Side-chain swaps in an antibody Fv against a DUF6883 domain

The target is a bacterial DUF6883 domain-containing protein, with this sequence: MLLENANKAIIDIRKLRDYCLSKSHPRGKHKANVFEKVINLEAKDANKLKVLLYKAVNNSDAKFLTKDNFGSRYQIDFQIENNNKIATIRSLWIVRNEDGIPRLITCYVL

The starting antibody Fv, numbered sequentially along each chain, is: VH: EVQLVQSGAEVKKPGASVKVSCKASGYTFTSYQLYWVRQAPGQGLEWIGEIIIQHDIRNFNEKFKSRATLTVDTSTSTAYLELSSLRSEDTAVYYCARARKGYYWGQGTLVTVSS VL: DIQMTQSPSSLSASVGDRVTITCKASQNIHNYLAWFQQKPGKAPKGLIRSVSTLLSGVPSRFSGSGSGTDFTLTISSLQPEDFATYYCQQHNLLTTTFGQGTKVEIK

Here is the predicted structure of the unmutated complex.
């Protein structure tokens, strides 16, 4: 299913630049190493990854995972190509109960 | 009612530029991306590019990247395609479109490039 | 760049016929596939998104199937209003590509 309100989705660039793509973050560095190794995405490419995530959440059917007091969680997997390399990225989203707006939790290379 | 209303037909000479407008109504203009497609006479559909209005982000078909400009005026809910350095093969009907939860197309704008 | 190849490029059919149009992508496009109908002098009209999801107001005689690289549009019983050109579209996250079109003509 396409997520309601995906056109209003919130992607905090700091989650991308300072965590998912940050080779200096204590817990995020492993994701960052895989992004760089597999498809050459680094912290300087955070805006590119943000654009891809906005397109993914708007154009891809989401898989429901779980629901709790904060909202409903969904998974969107999507394929990208960068510098002649291809990878599948898993993105995790929460649709909060209070406003129904999807928010990016995290993403990583599969 | 979602509507996309485009500017009228244009005749241009090779080397000139054209600017096609697309006025949106019936929805929140800044909340949806728009894309542009053209169709040469007797030919299929060709994607030109897209604009993600809320974030001011543009993506282009590589073929048009150096010649196409996508802009918006949010105060009038109007998107614009400008194509420069026109050639005879740019003669086509140009469409704006909105995707997501349905497909809405403008009526098309014929641009004729002839010497 | 992703190439989309439709087959056939044209076909002739009669009212009541079952019509099948295929679309092949040059690489895996997952489920990022849509189908459009276009009549002469008109803007395209959306039929199907995400391979098989029928859009609002589209008759149930239209259906879509396939995955990965191979996709099919089926019209179960052709009606007079279905004589048109049909396009598949991939809309992956970087680009959008249309097939070259399939013209469905009256026999």
């Amino acid at each position: 299913m396409l997520l309601e309100n995906a056109n209003k989705a919130i992607i905090d660039i700091r989650k991308l630049r300072d965590y998912c793509l940050s080779k200096s973050h204590p817990r995020g560095k492993h994701k960052a190493n895989v992004f760089e190794k597999v498809i050459n995405l680094e912290a300087k490419d955070a805006n590119k990854l943000k654009v891809l995530l906005y397109k993914a959440v708007n154009n891809s059917d989401a898989k429901f995972l779980t629901k709790d007091n904060f909202g409903s969680r969904y998974q969107i997997d999507f394929q990208i190509e960068n510098n002649n390399k291809i990878a599948t990225i898993r993105s995790l989203w929460i649709v909060r109960n209070e406003d129904g707006i999807p928010r990016l939790i995290t993403c990583y290379v599969l | 009612e979602v509507q996309l209303v485009q500017s009228g037909a244009e005749v241009k000479k090779p080397g000139a530029s054209v600017k096609v407008s697309c006025k949106a109504s019936g929805y929140t203009f800044t909340s949806y991306q728009l894309y542009w497609v053209r169709q040469a006479p007797g030919q299929g559909l060709e994607w030109i590019g897209e604009i993600i209005i809320q974030h001011d982000i543009r993506n282009f078909n590589e073929k048009f990247k150096s010649r196409a400009t996508l802009t918006v005026d949010t105060s009038t809910s109007t998107a614009y395609l400008e194509l420069s350095s026109l050639r005879s093969e740019d003669t086509a009907v140009y469409y704006c479109a909105r995707a997501r939860k349905g497909y809405y197309w403008g009526q098309g704008t014929l641009v004729t490039v002839s010497s | 760049d992703i190439q989309m190849t439709q087959s056939p490029s044209s076909l002739s059919a009669s009212v009541g016929d079952r019509v099948t149009i295929t679309c092949k992508a040059s690489q895996n496009i997952h489920n990022y596939l849509a189908w459009f109908q276009q009549k002469p002098g008109k803007a395209p009209k959306g039929l199907i998104r995400s391979v098989s999801t029928l859009l609002s107001g589209v008759p149930s005689r239209f259906s879509g199937s396939g995955s990965g690289t191979d996709f099919t549009l089926t019209i179960s019983s052709l009606q007079p209003e279905d004589f048109a050109t049909y396009y598949c579209q991939q809309h992956n996250l970087l680009t959008t590509t249309f097939g070259q079109g399939t013209k469905v003509e009256i026999k």

All structures and binding effects here are computed rather than measured, and may be mistaken.

The first variant carries light-chain L94->Q in CDR-L3, where the leucine rests against target L52. Next to the starting design, this variant is predicted to bind the target better. The glutamine keeps that contact and adds a hydrogen bond to the backbone of target E81, so the gain probably comes from a polar tip that reaches the target strand. This variant becomes the baseline, the design on which further swaps are made.

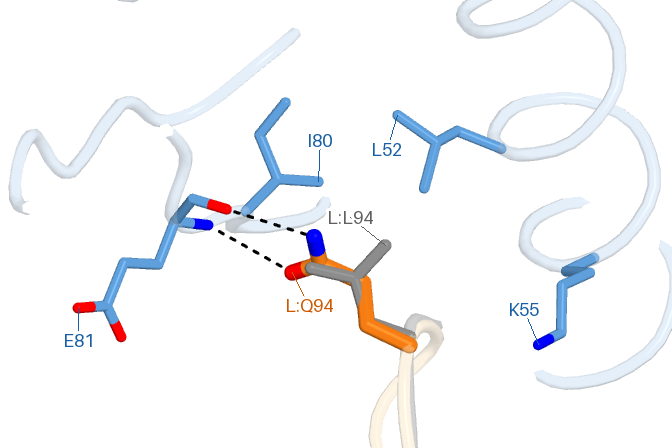
Light-chain L94->Q, with the old side chain in gray, the new one in orange, and target L52, K55, I80 and E81 in blue. Only one of the repeated predictions is pictured each time, with dashes for its possible hydrogen bonds; the text follows the consensus of the predictions, so the two can differ.

The next variant combines heavy-chain S31->Q and Q33->M in CDR-H1 with light-chain Y32->H in CDR-L1. The serine grazes target N7, the glutamine grazes target K55 and N59, and the tyrosine hydrogen-bonds to target S60. Under these swaps, predicted affinity moves downward. The new residues make only glancing contacts, and the bond to S60 disappears, although light-chain Q94 gains contact with target E81. Histidine may be too short to replace the tyrosine, but its effect is not isolated.

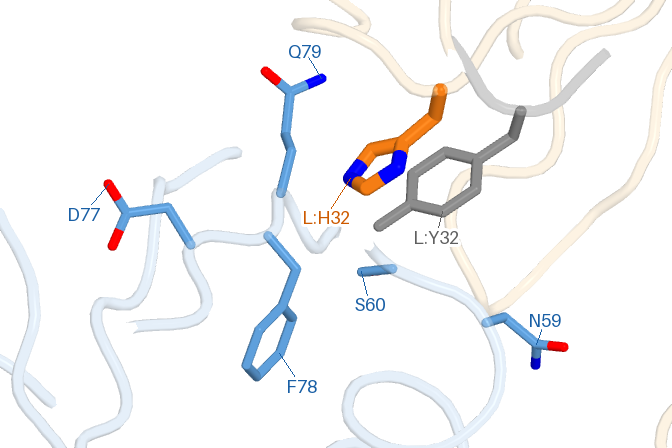
Light-chain Y32->H beside target S60, D77 and F78.

Heavy-chain Y32->W is then combined with light-chain Y32->H and L93->F. The heavy-chain tyrosine has no lasting target contact, while the light-chain tyrosine bonds to target S60. Light-chain L93, in CDR-L3, nestles against target K55, A56 and F78 and hydrogen-bonds through its backbone to K55. Predicted binding after these swaps is far worse than that of the baseline. The antibody cannot be placed reliably on the target, so contacts offer no explanation.

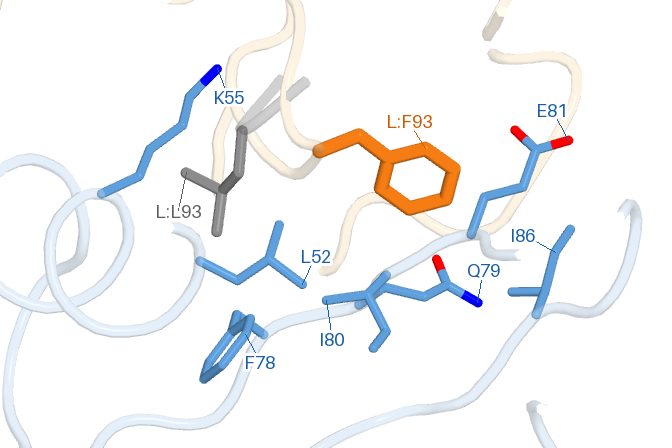
Light-chain L93->F with target K55, F78, Q79 and I80.

Heavy-chain Y32->F removes only the hydroxyl from that CDR-H1 tyrosine, which has no steady partner on the target. The binder bearing this swap is expected to engage the target about as tightly as the baseline does. Phenylalanine finds no partner either, which probably explains the tolerance. A hydrogen bond from light-chain H30 to target Q79 drops out at no evident cost. The baseline keeps its tyrosine.

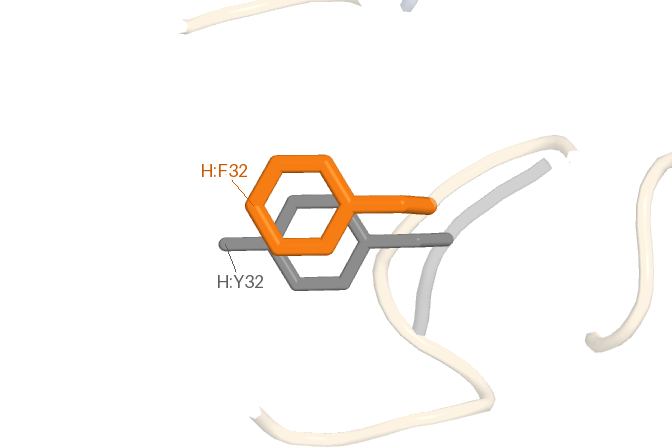
Heavy-chain Y32->F, with the old binder laid onto the new pose and no target residue near enough to draw.

In CDR-H2, heavy-chain Q54->D replaces a glutamine that lightly brushes target N7. The prediction classifies this swap as affinity-reducing. Aspartate brushes N7 too, so the contacts do not account for the loss, though shorter reach or the added negative charge could contribute. The glutamine stays.

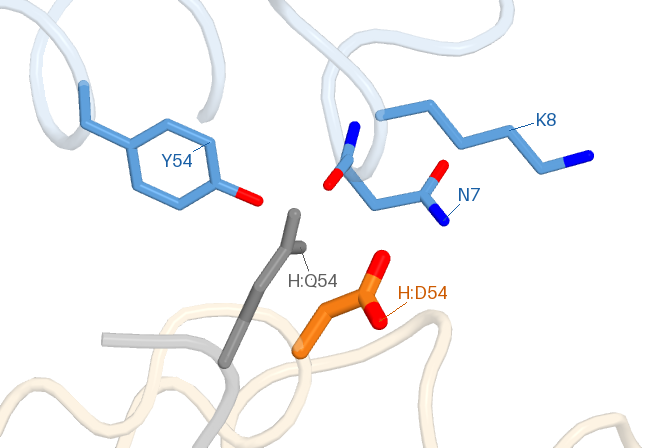
Heavy-chain Q54->D near target N7, K8 and Y54.

Light-chain L93->F now appears alone, replacing the leucine seated against target K55, A56 and F78. Next to the baseline, this variant binds worse in the model. The backbone hydrogen bond survives, but the ring lies against target Q79, I80 and E81 instead, and light-chain H30 loses its bond to Q79. The likely reading is that phenylalanine is too bulky for the niche between helix and strand that leucine fills. Leucine is retained.

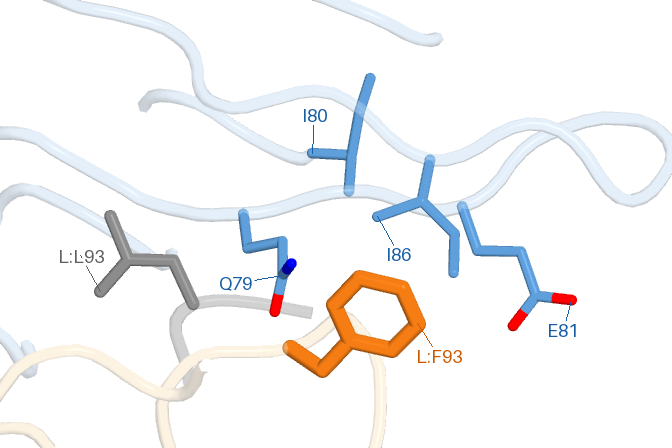
Light-chain L93->F with target Q79, I80, E81 and I86, the old binder laid onto the new pose.

Heavy-chain I52->T alters a CDR-H2 isoleucine that leans on K55 of the target helix. Under this swap, computed affinity moves downward. Threonine makes no lasting contact with the target. Being smaller and more polar, it probably cannot cover the hydrocarbon stem of the lysine as isoleucine does, and the swap is dropped.

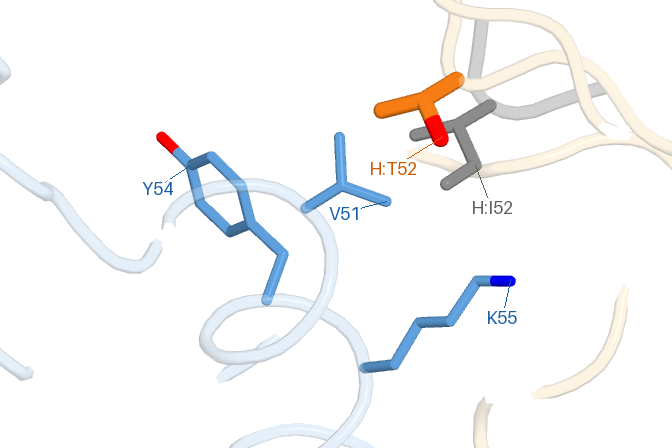
Heavy-chain I52->T beside target V51, Y54 and K55.

The next variant joins heavy-chain S31->A, I52->L and H55->K. In the baseline, the serine grazes target N7, the isoleucine meets target K55, and the CDR-H2 histidine lies against target Y54. Predicted binding after these swaps is better than that of the baseline. Alanine still only grazes N7, while leucine shifts to target Y54. The new lysine keeps the Y54 contact and hydrogen-bonds to the backbone of target A9, and heavy-chain Q54 gains a hydrogen bond to target N7. Lysine plausibly suits this site because its stem can lie along a ring while its amine reaches a carbonyl, but no single swap can take the credit. All three enter the baseline.

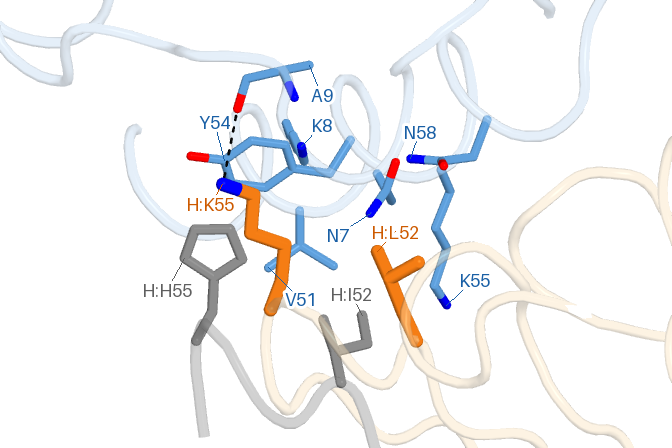
Heavy-chain H55->K and I52->L with target N7, A9, Y54, K55 and N58.

Heavy-chain L52->P is tried with light-chain N28->Y and R49->P. The leucine contacts target Y54, and the CDR-L1 asparagine bonds through its backbone to target Q79. The arginine, a framework residue, touches target L2 and forms a salt bridge with target D61. The binder bearing these swaps is predicted to engage the target far less tightly than the baseline does. No trustworthy arrangement of the complex emerges. The prolines may distort the backbone as well as remove useful side chains, but this is conjecture.

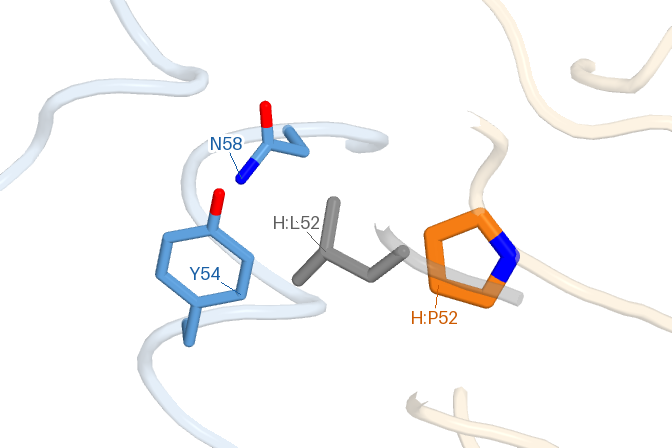
Heavy-chain L52->P with target Y54 and N58.

Light-chain H30->L replaces the CDR-L1 histidine that touches and hydrogen-bonds to target Q79. The prediction classifies this swap as affinity-enhancing. Leucine gives up the hydrogen bond but spreads across target F78, Q79 and T88, and light-chain Y32 gains a bond to the backbone of target D77. Broader nonpolar contact with these strands seems to outweigh the lost bond, which also vanished harmlessly in the heavy-chain Y32->F variant. The leucine joins the baseline.

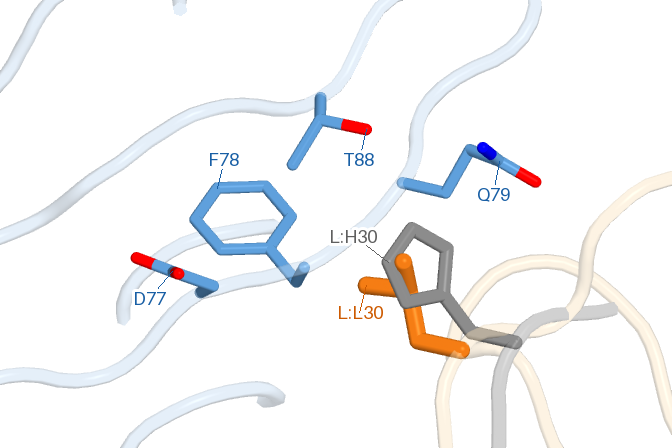
Light-chain H30->L with target D77, F78, Q79 and T88.

Heavy-chain K55->S shortens the lysine that runs along target Y54 to the backbone of target A9. Next to the baseline, this variant is predicted to bind worse. Serine loses the hydrogen bond and scarcely reaches Y54, and heavy-chain I57 also loses contact with that ring. Other contacts shift, including a new bond from light-chain Q27 to target Q79, without making up the difference. Side-chain length appears to matter here, and the lysine stays.

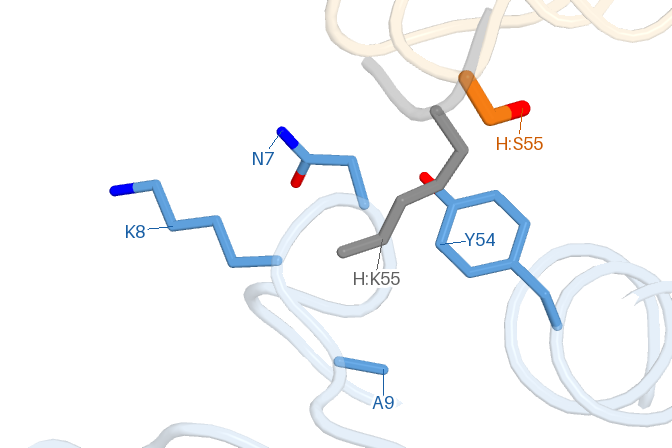
Heavy-chain K55->S near target N7, K8, A9 and Y54.

Heavy-chain T30->G removes a CDR-H1 side chain at a position that only skims target N7. Under this swap, modelled affinity stays about level. Glycine skims N7 in the same way, suggesting that the threonine side chain contributes little. The baseline is unchanged.

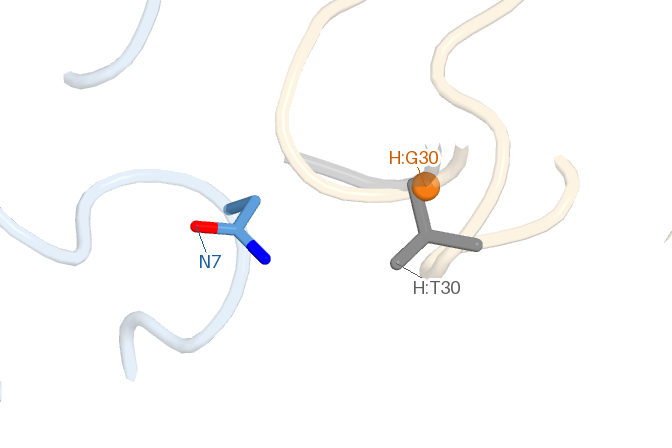
Heavy-chain T30->G beside target N7.

Another variant combines heavy-chain E50->P with light-chain L30->I and L93->E. The CDR-H2 glutamate is in faint contact with target K55. Light-chain L30 covers target F78, Q79 and T88, and light-chain L93 meets target K55, A56 and F78. Computed binding after these swaps is far worse than that of the baseline. The modelled complex is too uncertain to reveal new contacts. A charge in the largely nonpolar niche of light-chain L93 could be costly, as could the proline, but their effects cannot be separated.

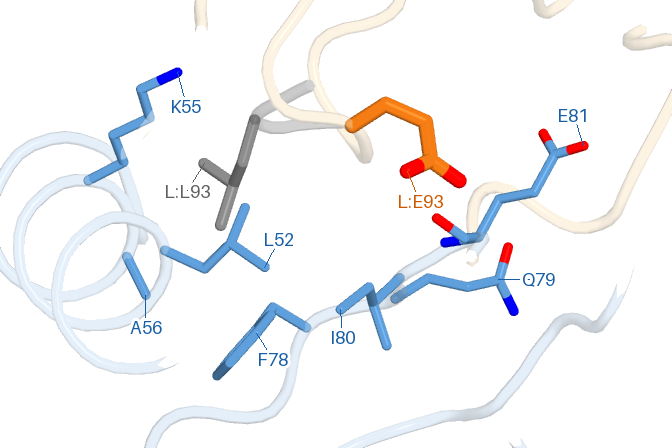
Light-chain L93->E with target K55, A56 and F78, the variant laid onto the earlier design's pose.

In CDR-H3, heavy-chain K101->T replaces a lysine that touches target L2 and forms a salt bridge with target E4. The binder bearing this swap is expected to engage the target about as tightly as the baseline does. Threonine keeps neither interaction, so the contacts alone would suggest a loss. Perhaps the salt bridge is worth little because water competes for both charges. The swap is not carried forward.

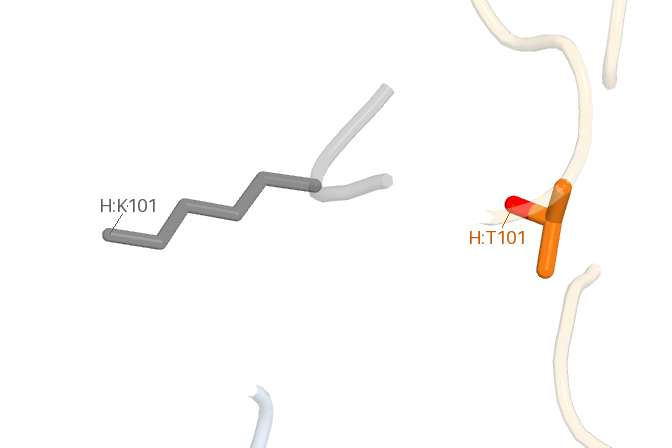
Heavy-chain K101->T, with the old binder laid onto the new pose and no target residue close enough to show.

Heavy-chain L52->I and K55->T come together with light-chain Y32->F. In this baseline, the leucine contacts target Y54 and N58, and the lysine reaches target Y54 and A9. The tyrosine rests on target S60 and F78 while hydrogen-bonding to S60 and the backbone of target D77. The prediction classifies the combination as strongly affinity-reducing. Phenylalanine keeps the ring contacts but, lacking a hydroxyl, loses the hydrogen bonds. Isoleucine returns to target K55, threonine merely grazes target V51, and heavy-chain Q54 and I57 let go of target N7 and Y54, respectively. Losses on both chains probably add up.

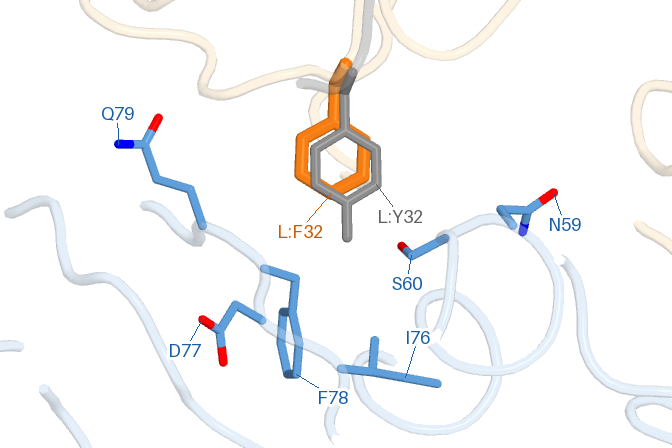
Light-chain Y32->F with target S60, D77 and F78.

Light-chain L30->H, R49->L and S50->G are made together. The leucine covers target F78, Q79 and T88, the arginine touches target L2 and pairs with target D61, and the CDR-L2 serine hydrogen-bonds to that same aspartate. Next to the baseline, this variant is predicted to bind far worse. Histidine contacts only Q79, the other two new residues make no lasting contact, and light-chain Y32 loses its hold on target D77 and F78. Restoring histidine undoes an earlier gain, and depriving D61 of these partners probably adds to the cost.

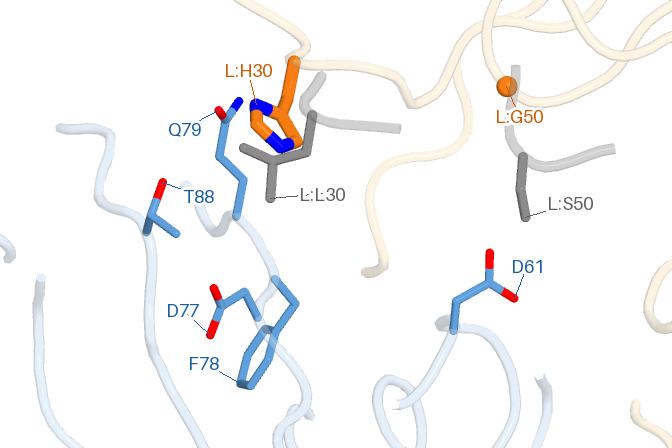
Light-chain L30->H and S50->G with target D61, D77, F78, Q79 and T88.

The best design overall therefore carries heavy-chain S31->A, I52->L and H55->K with light-chain H30->L and L94->Q. It is predicted to bind far better than the starting design, and its interface is modelled with confidence. Its sequence is: VH: EVQLVQSGAEVKKPGASVKVSCKASGYTFTAYQLYWVRQAPGQGLEWIGEILIQKDIRNFNEKFKSRATLTVDTSTSTAYLELSSLRSEDTAVYYCARARKGYYWGQGTLVTVSS VL: DIQMTQSPSSLSASVGDRVTITCKASQNILNYLAWFQQKPGKAPKGLIRSVSTLLSGVPSRFSGSGSGTDFTLTISSLQPEDFATYYCQQHNLQTTTFGQGTKVEIK

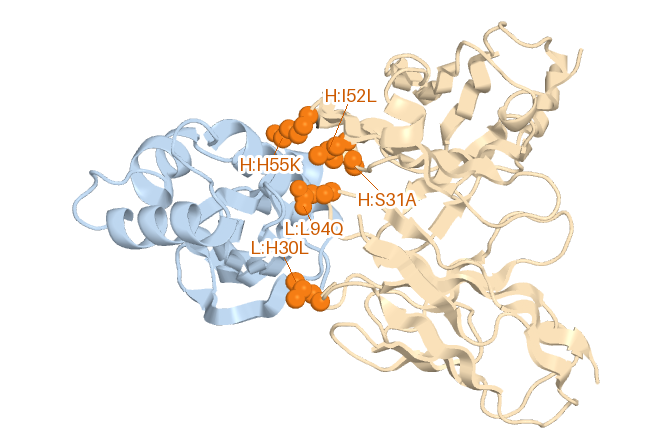
The whole final complex, with the target in pale blue, the binder in pale orange, and side chains that differ from the start as orange spheres.

Against this target, the predictions favor medium-sized nonpolar side chains around target F78, supplied by leucines at light-chain positions 30 and 93. They also favor side chains that lie against the surface while reaching the target backbone with a polar tip: light-chain Q94 to target E81, light-chain Y32 to target D77, and heavy-chain K55 to target A9. Aliphatic heavy-chain L52 and I57 cover the helix around target Y54, and the neutral amide of heavy-chain Q54 meets target N7. Light-chain R49 and S50 give target D61 a positive charge and a hydroxyl, though neither is tested alone. Heavy-chain R100 bonds to the target backbone in the model but is never varied.

Heavy-chain positions 30, 32 and 101 tolerate the single swaps tried. The predictions disfavor phenylalanine at light-chain 93, aspartate at heavy-chain 54, and short polar residues at heavy-chain 52 and 55. With less certainty, because the evidence comes from combined swaps, they also disfavor prolines at the interface, a charge at light-chain 93, and removal of the light-chain Y32 hydroxyl or the partners of target D61.